Researcher: This site on a YolD-like family protein from Bacillaceae mixes greasy side chains with polar amides and lysines, mostly on helical surface. A binder has to cover the former without stranding the hydrogen-bonding groups of the latter. Ours is a nanobody, numbered sequentially along its chain rather than by an antibody scheme.

Target: MAHDRGSIKWTSLMIPEHVELLKRTWEELERKQKPMIDEQRQEEINVKLQMALKDALTVEIQYFENHDYHKVKGKIGNIDLQNKHIKIVDHCLPLENIIDVYVD

Starting nanobody: EVQLVESGGGLVQAGGSLRLSCAASGFISIFNDRTWYRQAPGKEREWVAAIDYNGGITYADSVKGRFTISRDNSKNTVYLQMNSLKPEDTAVYYCNVRAYGLLGPNPSYWGQGTQVTVSS

Predicted structure:
Amino acid sequence: MAHDRGSIKWTSLMIPEHVELLKRTWEELERKQKPMIDEQRQEEINVKLQMALKDALTVEIQYFENHDYHKVKGKIGNIDLQNKHIKIVDHCLPLENIIDVYVD
Amino acid sequence: EVQLVESGGGLVQAGGSLRLSCAASGFISIFNDRTWYRQAPGKEREWVAAIDYNGGITYADSVKGRFTISRDNSKNTVYLQMNSLKPEDTAVYYCNVRAYGLLGPNPSYWGQGTQVTVSS
């Protein structure tokens, strides 16, 4: 009347669909979301970038691209207001991707 | 915060000249347009002259050839040189600044105005 349920039955229930679901879930957890920037932070970034361009200051820009955060440090080469991008060192960044700015 | 101070208005005889100034204080984006408007008694405010942040200049037809707009970025000041004044130029003249943010909104600022009166 005894059942040997644990050793045989449970091991045979691991199926490929569960492995694929776990992989998809893991990949989704690794993707980051673009943060929202409040009005105060936006104004601080505006001031810092323009001051740094005017006075040729070195800045560190944190930006969001390809589902992750990145940093670049250097002097601003150009701000293109019409196309909404900024050139810093060898990077050309859309202004909308900028999350924070630090001035040395 | 940002403050605009207009000056240079007054009473002048027809054919005379005045030079208006609009000095800005506080931080303004280096990307800004400067515009002069005027409003005569009983009339709507009308556009007079503008200078954009690239230095592009435009004038209303009624003032072309008589008025000259200019700016001095080192003093954060815009000027309106008004020559060959006519009684119909009598109005309160207003300075406007439209600033362009890199992020967020593009705020607009107005001065309190300066009276120009041209007598015949």

Modeller: Every structure and outcome here is computed, with no assay behind it. At the start, the nanobody's CDR1 lies against target V47, Q50, I79 and L81, and Y53 of CDR2 touches L81. CDR3 reaches from L81 across to target Q42, I45, N46, L49 and L95.

Researcher: The first round is Y100->G in CDR3, where the tyrosine rests on target L81. What happens?

Modeller: Predicted binding is weaker, and the variant has no reliable placement on the target. Glycine removes the ring covering L81 and loosens the backbone, and either could be the cost. The starting design remains the current lead.

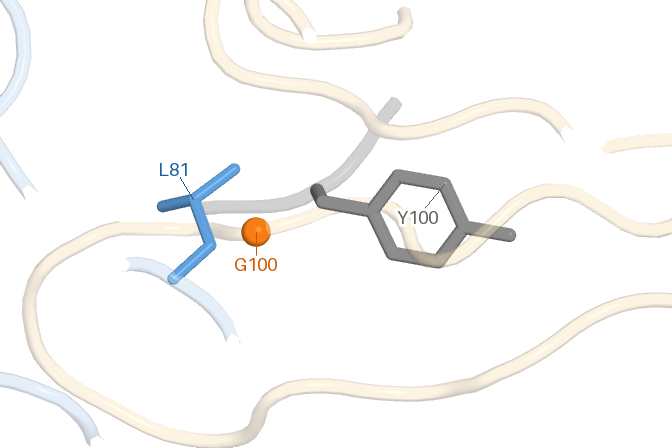
Y100->G beside target L81, with the old side chain gray, the new one orange and target residues blue, as in all the close-ups. In every panel, a dashed line is a polar contact in that particular model; the discussion ignores those that don't recur across predictions.

Researcher: Next is L103->F in CDR3. The leucine touches target Q42, I45 and L95, and its backbone hydrogen-bonds to N46.

Modeller: The modelled interface improves, and this becomes the current lead. F103 keeps those packing partners and lies against N46, though the backbone hydrogen bond is gone. Binder F31 also picks up target Q50. The broader ring probably covers this partly nonpolar patch more fully.

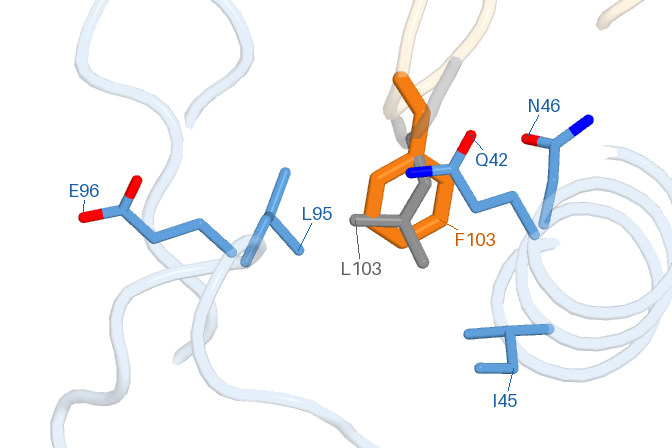
L103->F among target Q42, I45, N46 and L95.

Researcher: What about L102->R next door? That leucine sits against target N46, L49, Q50 and I79, with a backbone hydrogen bond to N46.

Modeller: It ranks lower, and the nanobody docks differently. The arginine hydrogen-bonds to target Q42 and the backbone of E96 and touches L95, but comes near the like charge of K34. The leucine's largely nonpolar seat probably cannot accommodate a long, charged side chain.

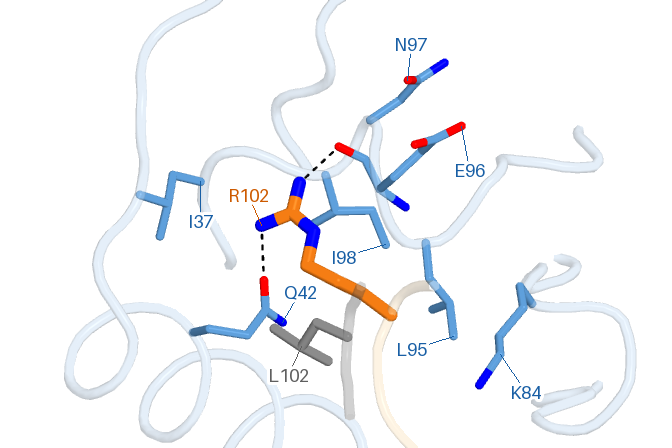
L102->R with target Q42, L95 and E96, the old binder laid onto the new pose.

Researcher: And F103->V, replacing the ring that covers target Q42, I45, N46 and L95?

Modeller: The modelled interface deteriorates. Valine touches Q42 and I45 and restores the backbone hydrogen bond to N46, but falls short of L95. Binder L102 gains L95 while losing its packing on N46, and F31 loses Q50. Both leucine and valine make that hydrogen bond and trail phenylalanine, so coverage seems to matter more. F103 stays.

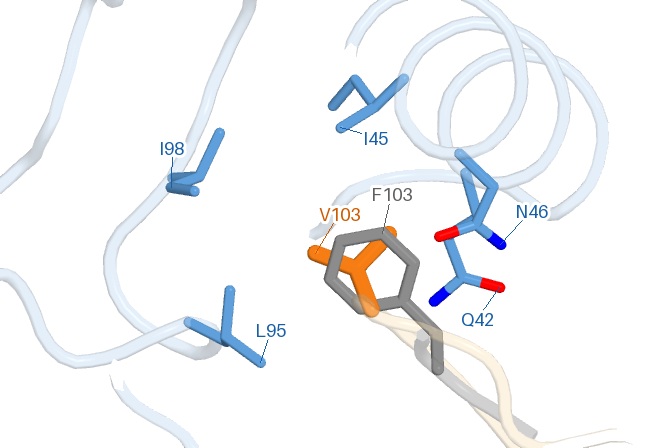
F103->V with target Q42, I45, N46 and L95.

Researcher: How does L102->Y fare, where leucine nestles among target N46, L49, Q50 and I79?

Modeller: Predicted binding is much weaker. No dependable pose emerges, so there are no new contacts to interpret. A rigid ring tipped with a hydroxyl may fit poorly where the smaller, branched leucine sits.

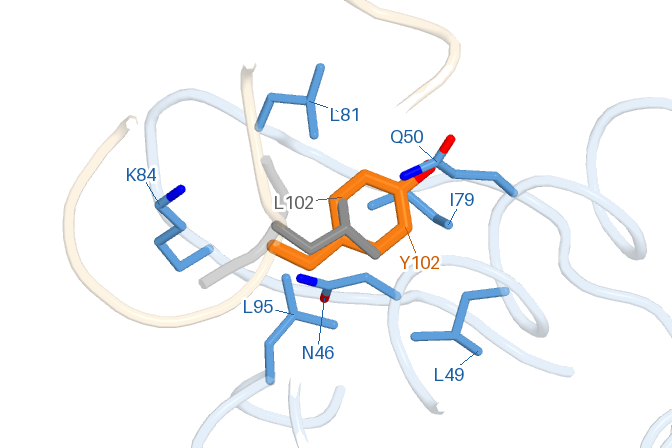
L102->Y surrounded by target N46, L49, Q50, I79 and L81.

Researcher: Over in CDR1 we have F31->G. The phenylalanine contacts target Q50, I79 and L81.

Modeller: That ranks far lower, and the docking becomes uncertain. The likely loss is the ring's cover over nonpolar I79 and L81, although glycine could also unsettle the loop.

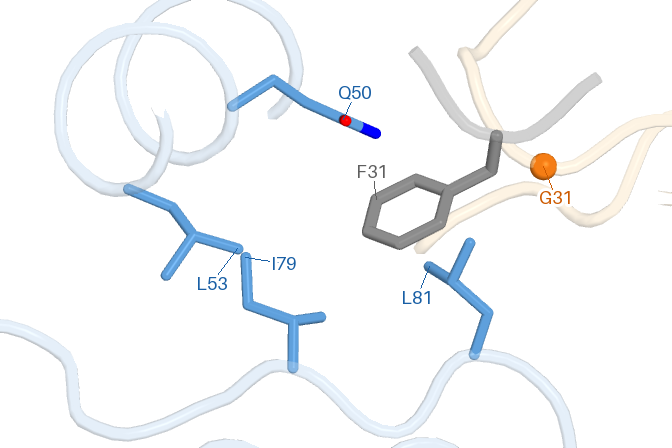
F31->G near target Q50, I79 and L81.

Researcher: What does G101->H do? This CDR3 glycine only grazes target N46 and K84.

Modeller: The modelled interface deteriorates sharply. Histidine merely brushes K84, and binder L102 adds a contact with target L95, which hardly explains the drop. Perhaps the loop needs a backbone shape that glycine adopts easily, or lacks room for a ring here.

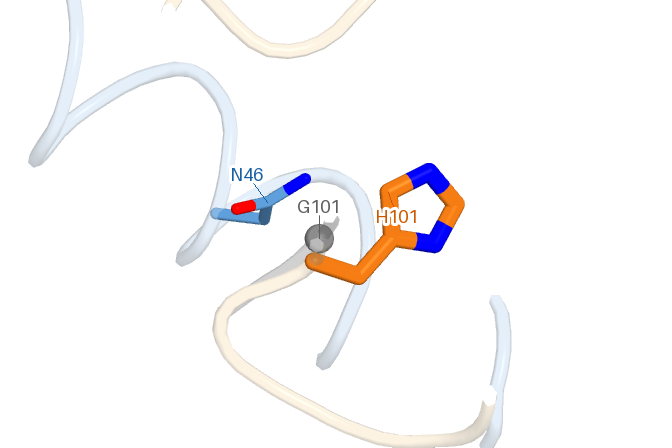
G101->H next to target N46.

Researcher: Then comes F27->K in CDR1. In the current lead, that phenylalanine leans on target V47.

Modeller: This substitution is predicted to weaken binding greatly, and it leaves no trustworthy pose. Lysine is flexible and charged, so it is presumably a poor replacement for a flat, nonpolar face against valine.

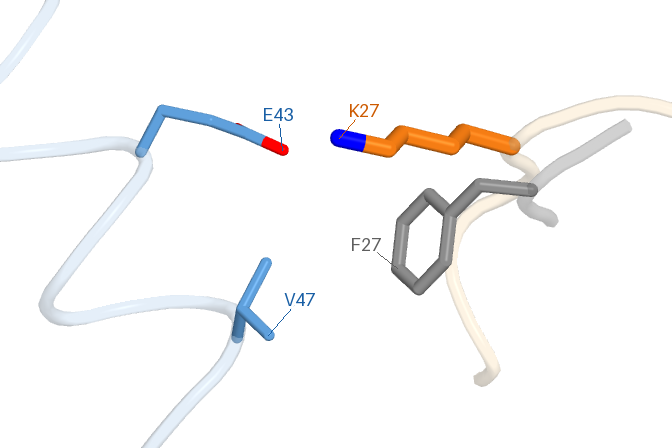
F27->K near target E43 and V47, the variant laid onto the earlier design's pose.

Researcher: And F27->W, at the same contact with target V47?

Modeller: Predicted binding is stronger. Tryptophan keeps V47 and extends to Q50, probably because its larger ring system spans more of the helix surface. W27 joins F103 in the current lead.

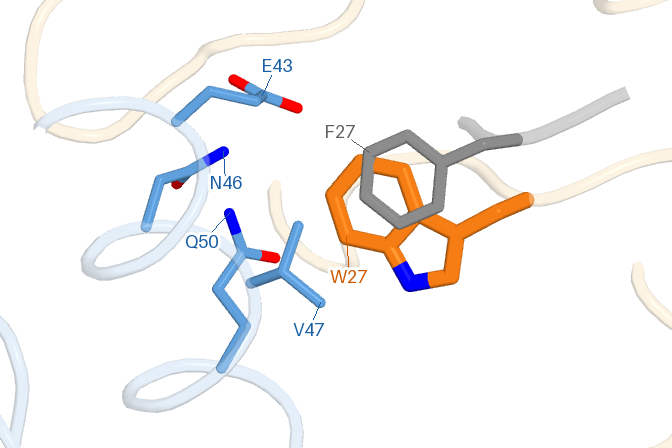
F27->W with target E43, N46, V47 and Q50.

Researcher: Back in CDR3, what comes of Y100->H, given the tyrosine's contact with target L81?

Modeller: The ranking is essentially unchanged. Histidine also rests on L81. Taken with the glycine result, this suggests that a ring is useful here while the tyrosine hydroxyl is dispensable. The current lead keeps Y100.

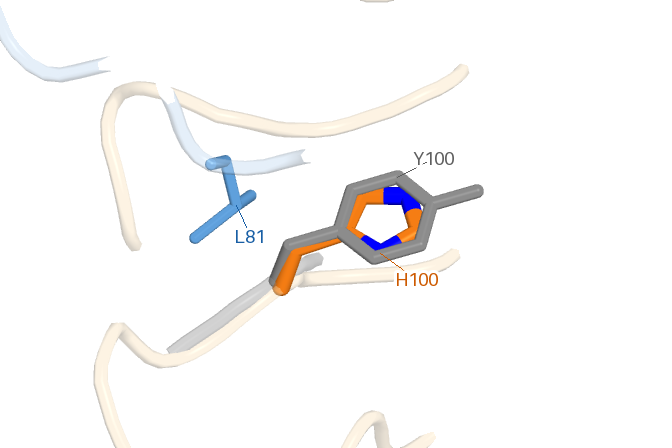
Y100->H against target L81.

Researcher: The neighbouring substitution is A99->S. This alanine has no consistent contact with the target.

Modeller: Predicted binding stays about level. Serine finds no lasting partner on the target either, so the added hydroxyl apparently has little to offer or disturb. A99 is retained.

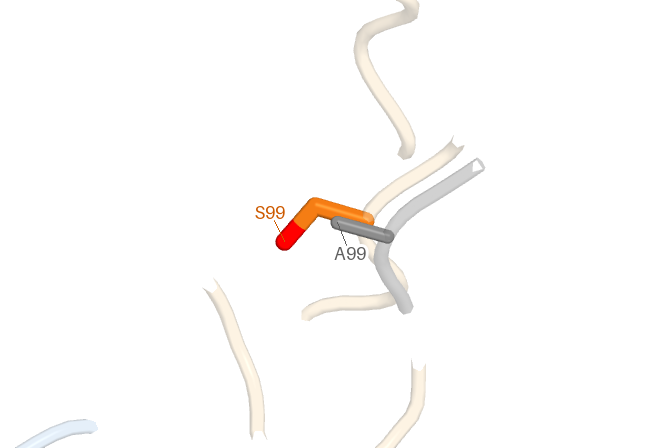
A99->S, with no target residue close enough to be drawn.

Researcher: How about I30->V in CDR1? The isoleucine touches target L53, and its backbone hydrogen-bonds to Q50.

Modeller: It ranks lower. Valine preserves the hydrogen bond but no longer reaches L53. It is just one methylene smaller, so that extra nonpolar reach appears to count, and I30 stays.

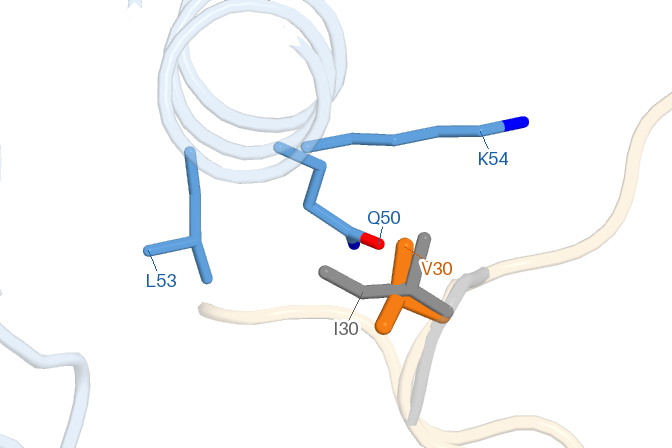
I30->V with target Q50, L53 and K54.

Researcher: Beside it is S29->G, where the serine hydrogen-bonds to target Q50.

Modeller: The modelled interface improves, and G29 enters the current lead. Glycine makes only glancing contact with Q50, but binder W27 now reaches target M51, and the backbone of binder Y100 hydrogen-bonds to Q50. Removing the side chain may let the loops settle better around the helix, with Q50 exchanging one partner for another.

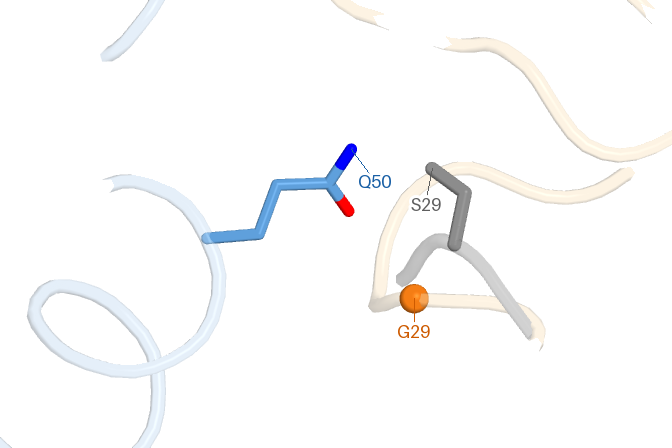
S29->G beside target Q50.

Researcher: What of L102->W? The leucine now touches target N46, L49, Q50, I79 and L95, and still has its backbone hydrogen bond to N46.

Modeller: Predicted binding is far weaker. Tryptophan keeps those packing partners and adds L81, but the hydrogen bond disappears, and binder Y53 and Y100 both lose L81. Its bulk seems to displace its neighbours. Arginine, tyrosine and tryptophan are all larger than leucine, which points to limited space here.

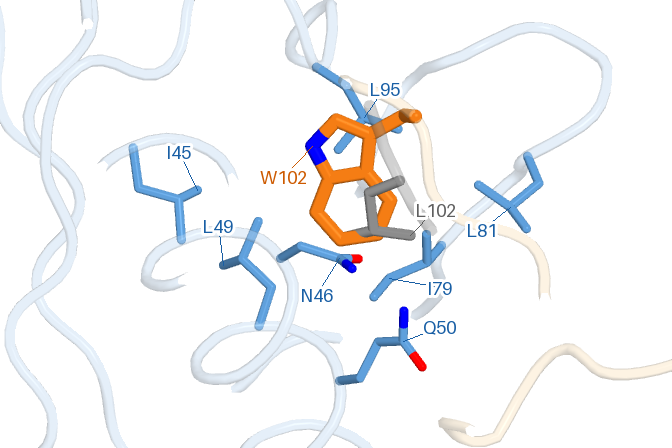
L102->W among target N46, L49, Q50, I79, L81 and L95.

Researcher: The next round is W27->L. The tryptophan lies across target V47, Q50 and M51.

Modeller: The design ranks lower. Leucine holds no stable contact with the target, and a new one between binder F31 and target L53 does not make up the difference. Being nonpolar seems insufficient at this position, where the breadth of an aromatic ring is probably what reaches the helix.

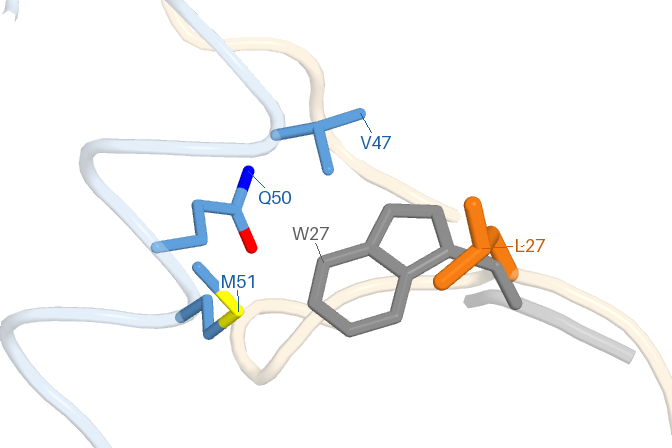
W27->L with target V47, Q50 and M51.

Researcher: And G29->L, where the glycine just skims target Q50?

Modeller: This substitution is predicted to weaken binding. Leucine settles against Q50, while binder F31 gains a backbone hydrogen bond to Q50 and a contact with L53, so the contacts alone do not account for the outcome. With serine and leucine both behind glycine, the loop may benefit from glycine's small size or backbone freedom. G29 stays.

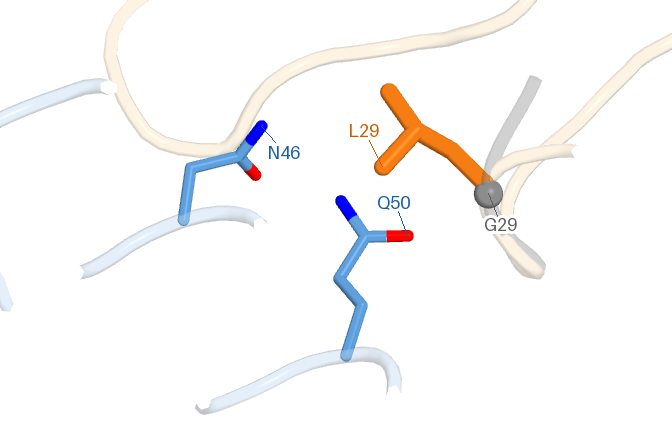
G29->L near target N46 and Q50.

Researcher: Which design comes out best overall?

Modeller: The one carrying L103->F, F27->W and S29->G. It ranks far higher than the start, and its interface is predicted with confidence.

Final nanobody: EVQLVESGGGLVQAGGSLRLSCAASGWIGIFNDRTWYRQAPGKEREWVAAIDYNGGITYADSVKGRFTISRDNSKNTVYLQMNSLKPEDTAVYYCNVRAYGLFGPNPSYWGQGTQVTVSS

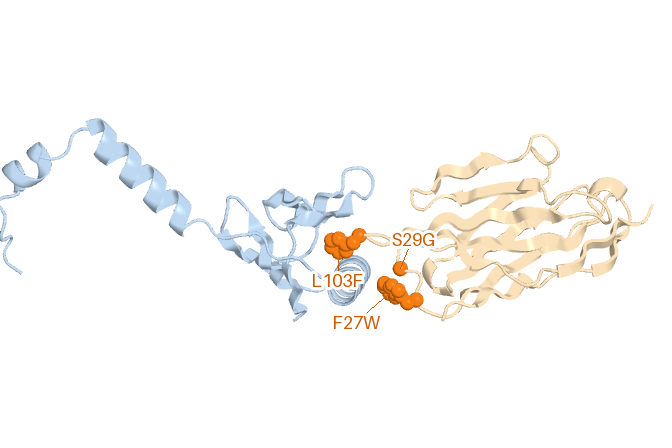
The whole final complex, with the target pale blue, the binder pale orange and the side chains that differ from the start as orange spheres.

Researcher: So what does this target want from a binder?

Modeller: The predictions favor nonpolar side chains sized to each patch. In CDR1, that means a broad aromatic at 27, preferably tryptophan, over target V47, Q50 and M51, then isoleucine at 30 to reach L53 and phenylalanine at 31 over I79 and L81. In CDR3, they favor tyrosine or histidine at 100 against L81, leucine at 102 by L49, I79 and L95, and phenylalanine at 103 across Q42, I45, N46 and L95. Binder Y53 also touches L81, but is untested.

The target's amides pair with the binder's backbone, Q50 with I30 and Y100, and N46 with L102. Glycine is preferred at binder positions 29 and 101, while 99 accepts alanine or serine. The predictions argue against positive charge at 27 or 102, against anything bulkier than leucine at 102, and against trimming 27, 30 or 103 or stripping the rings from 31 and 100.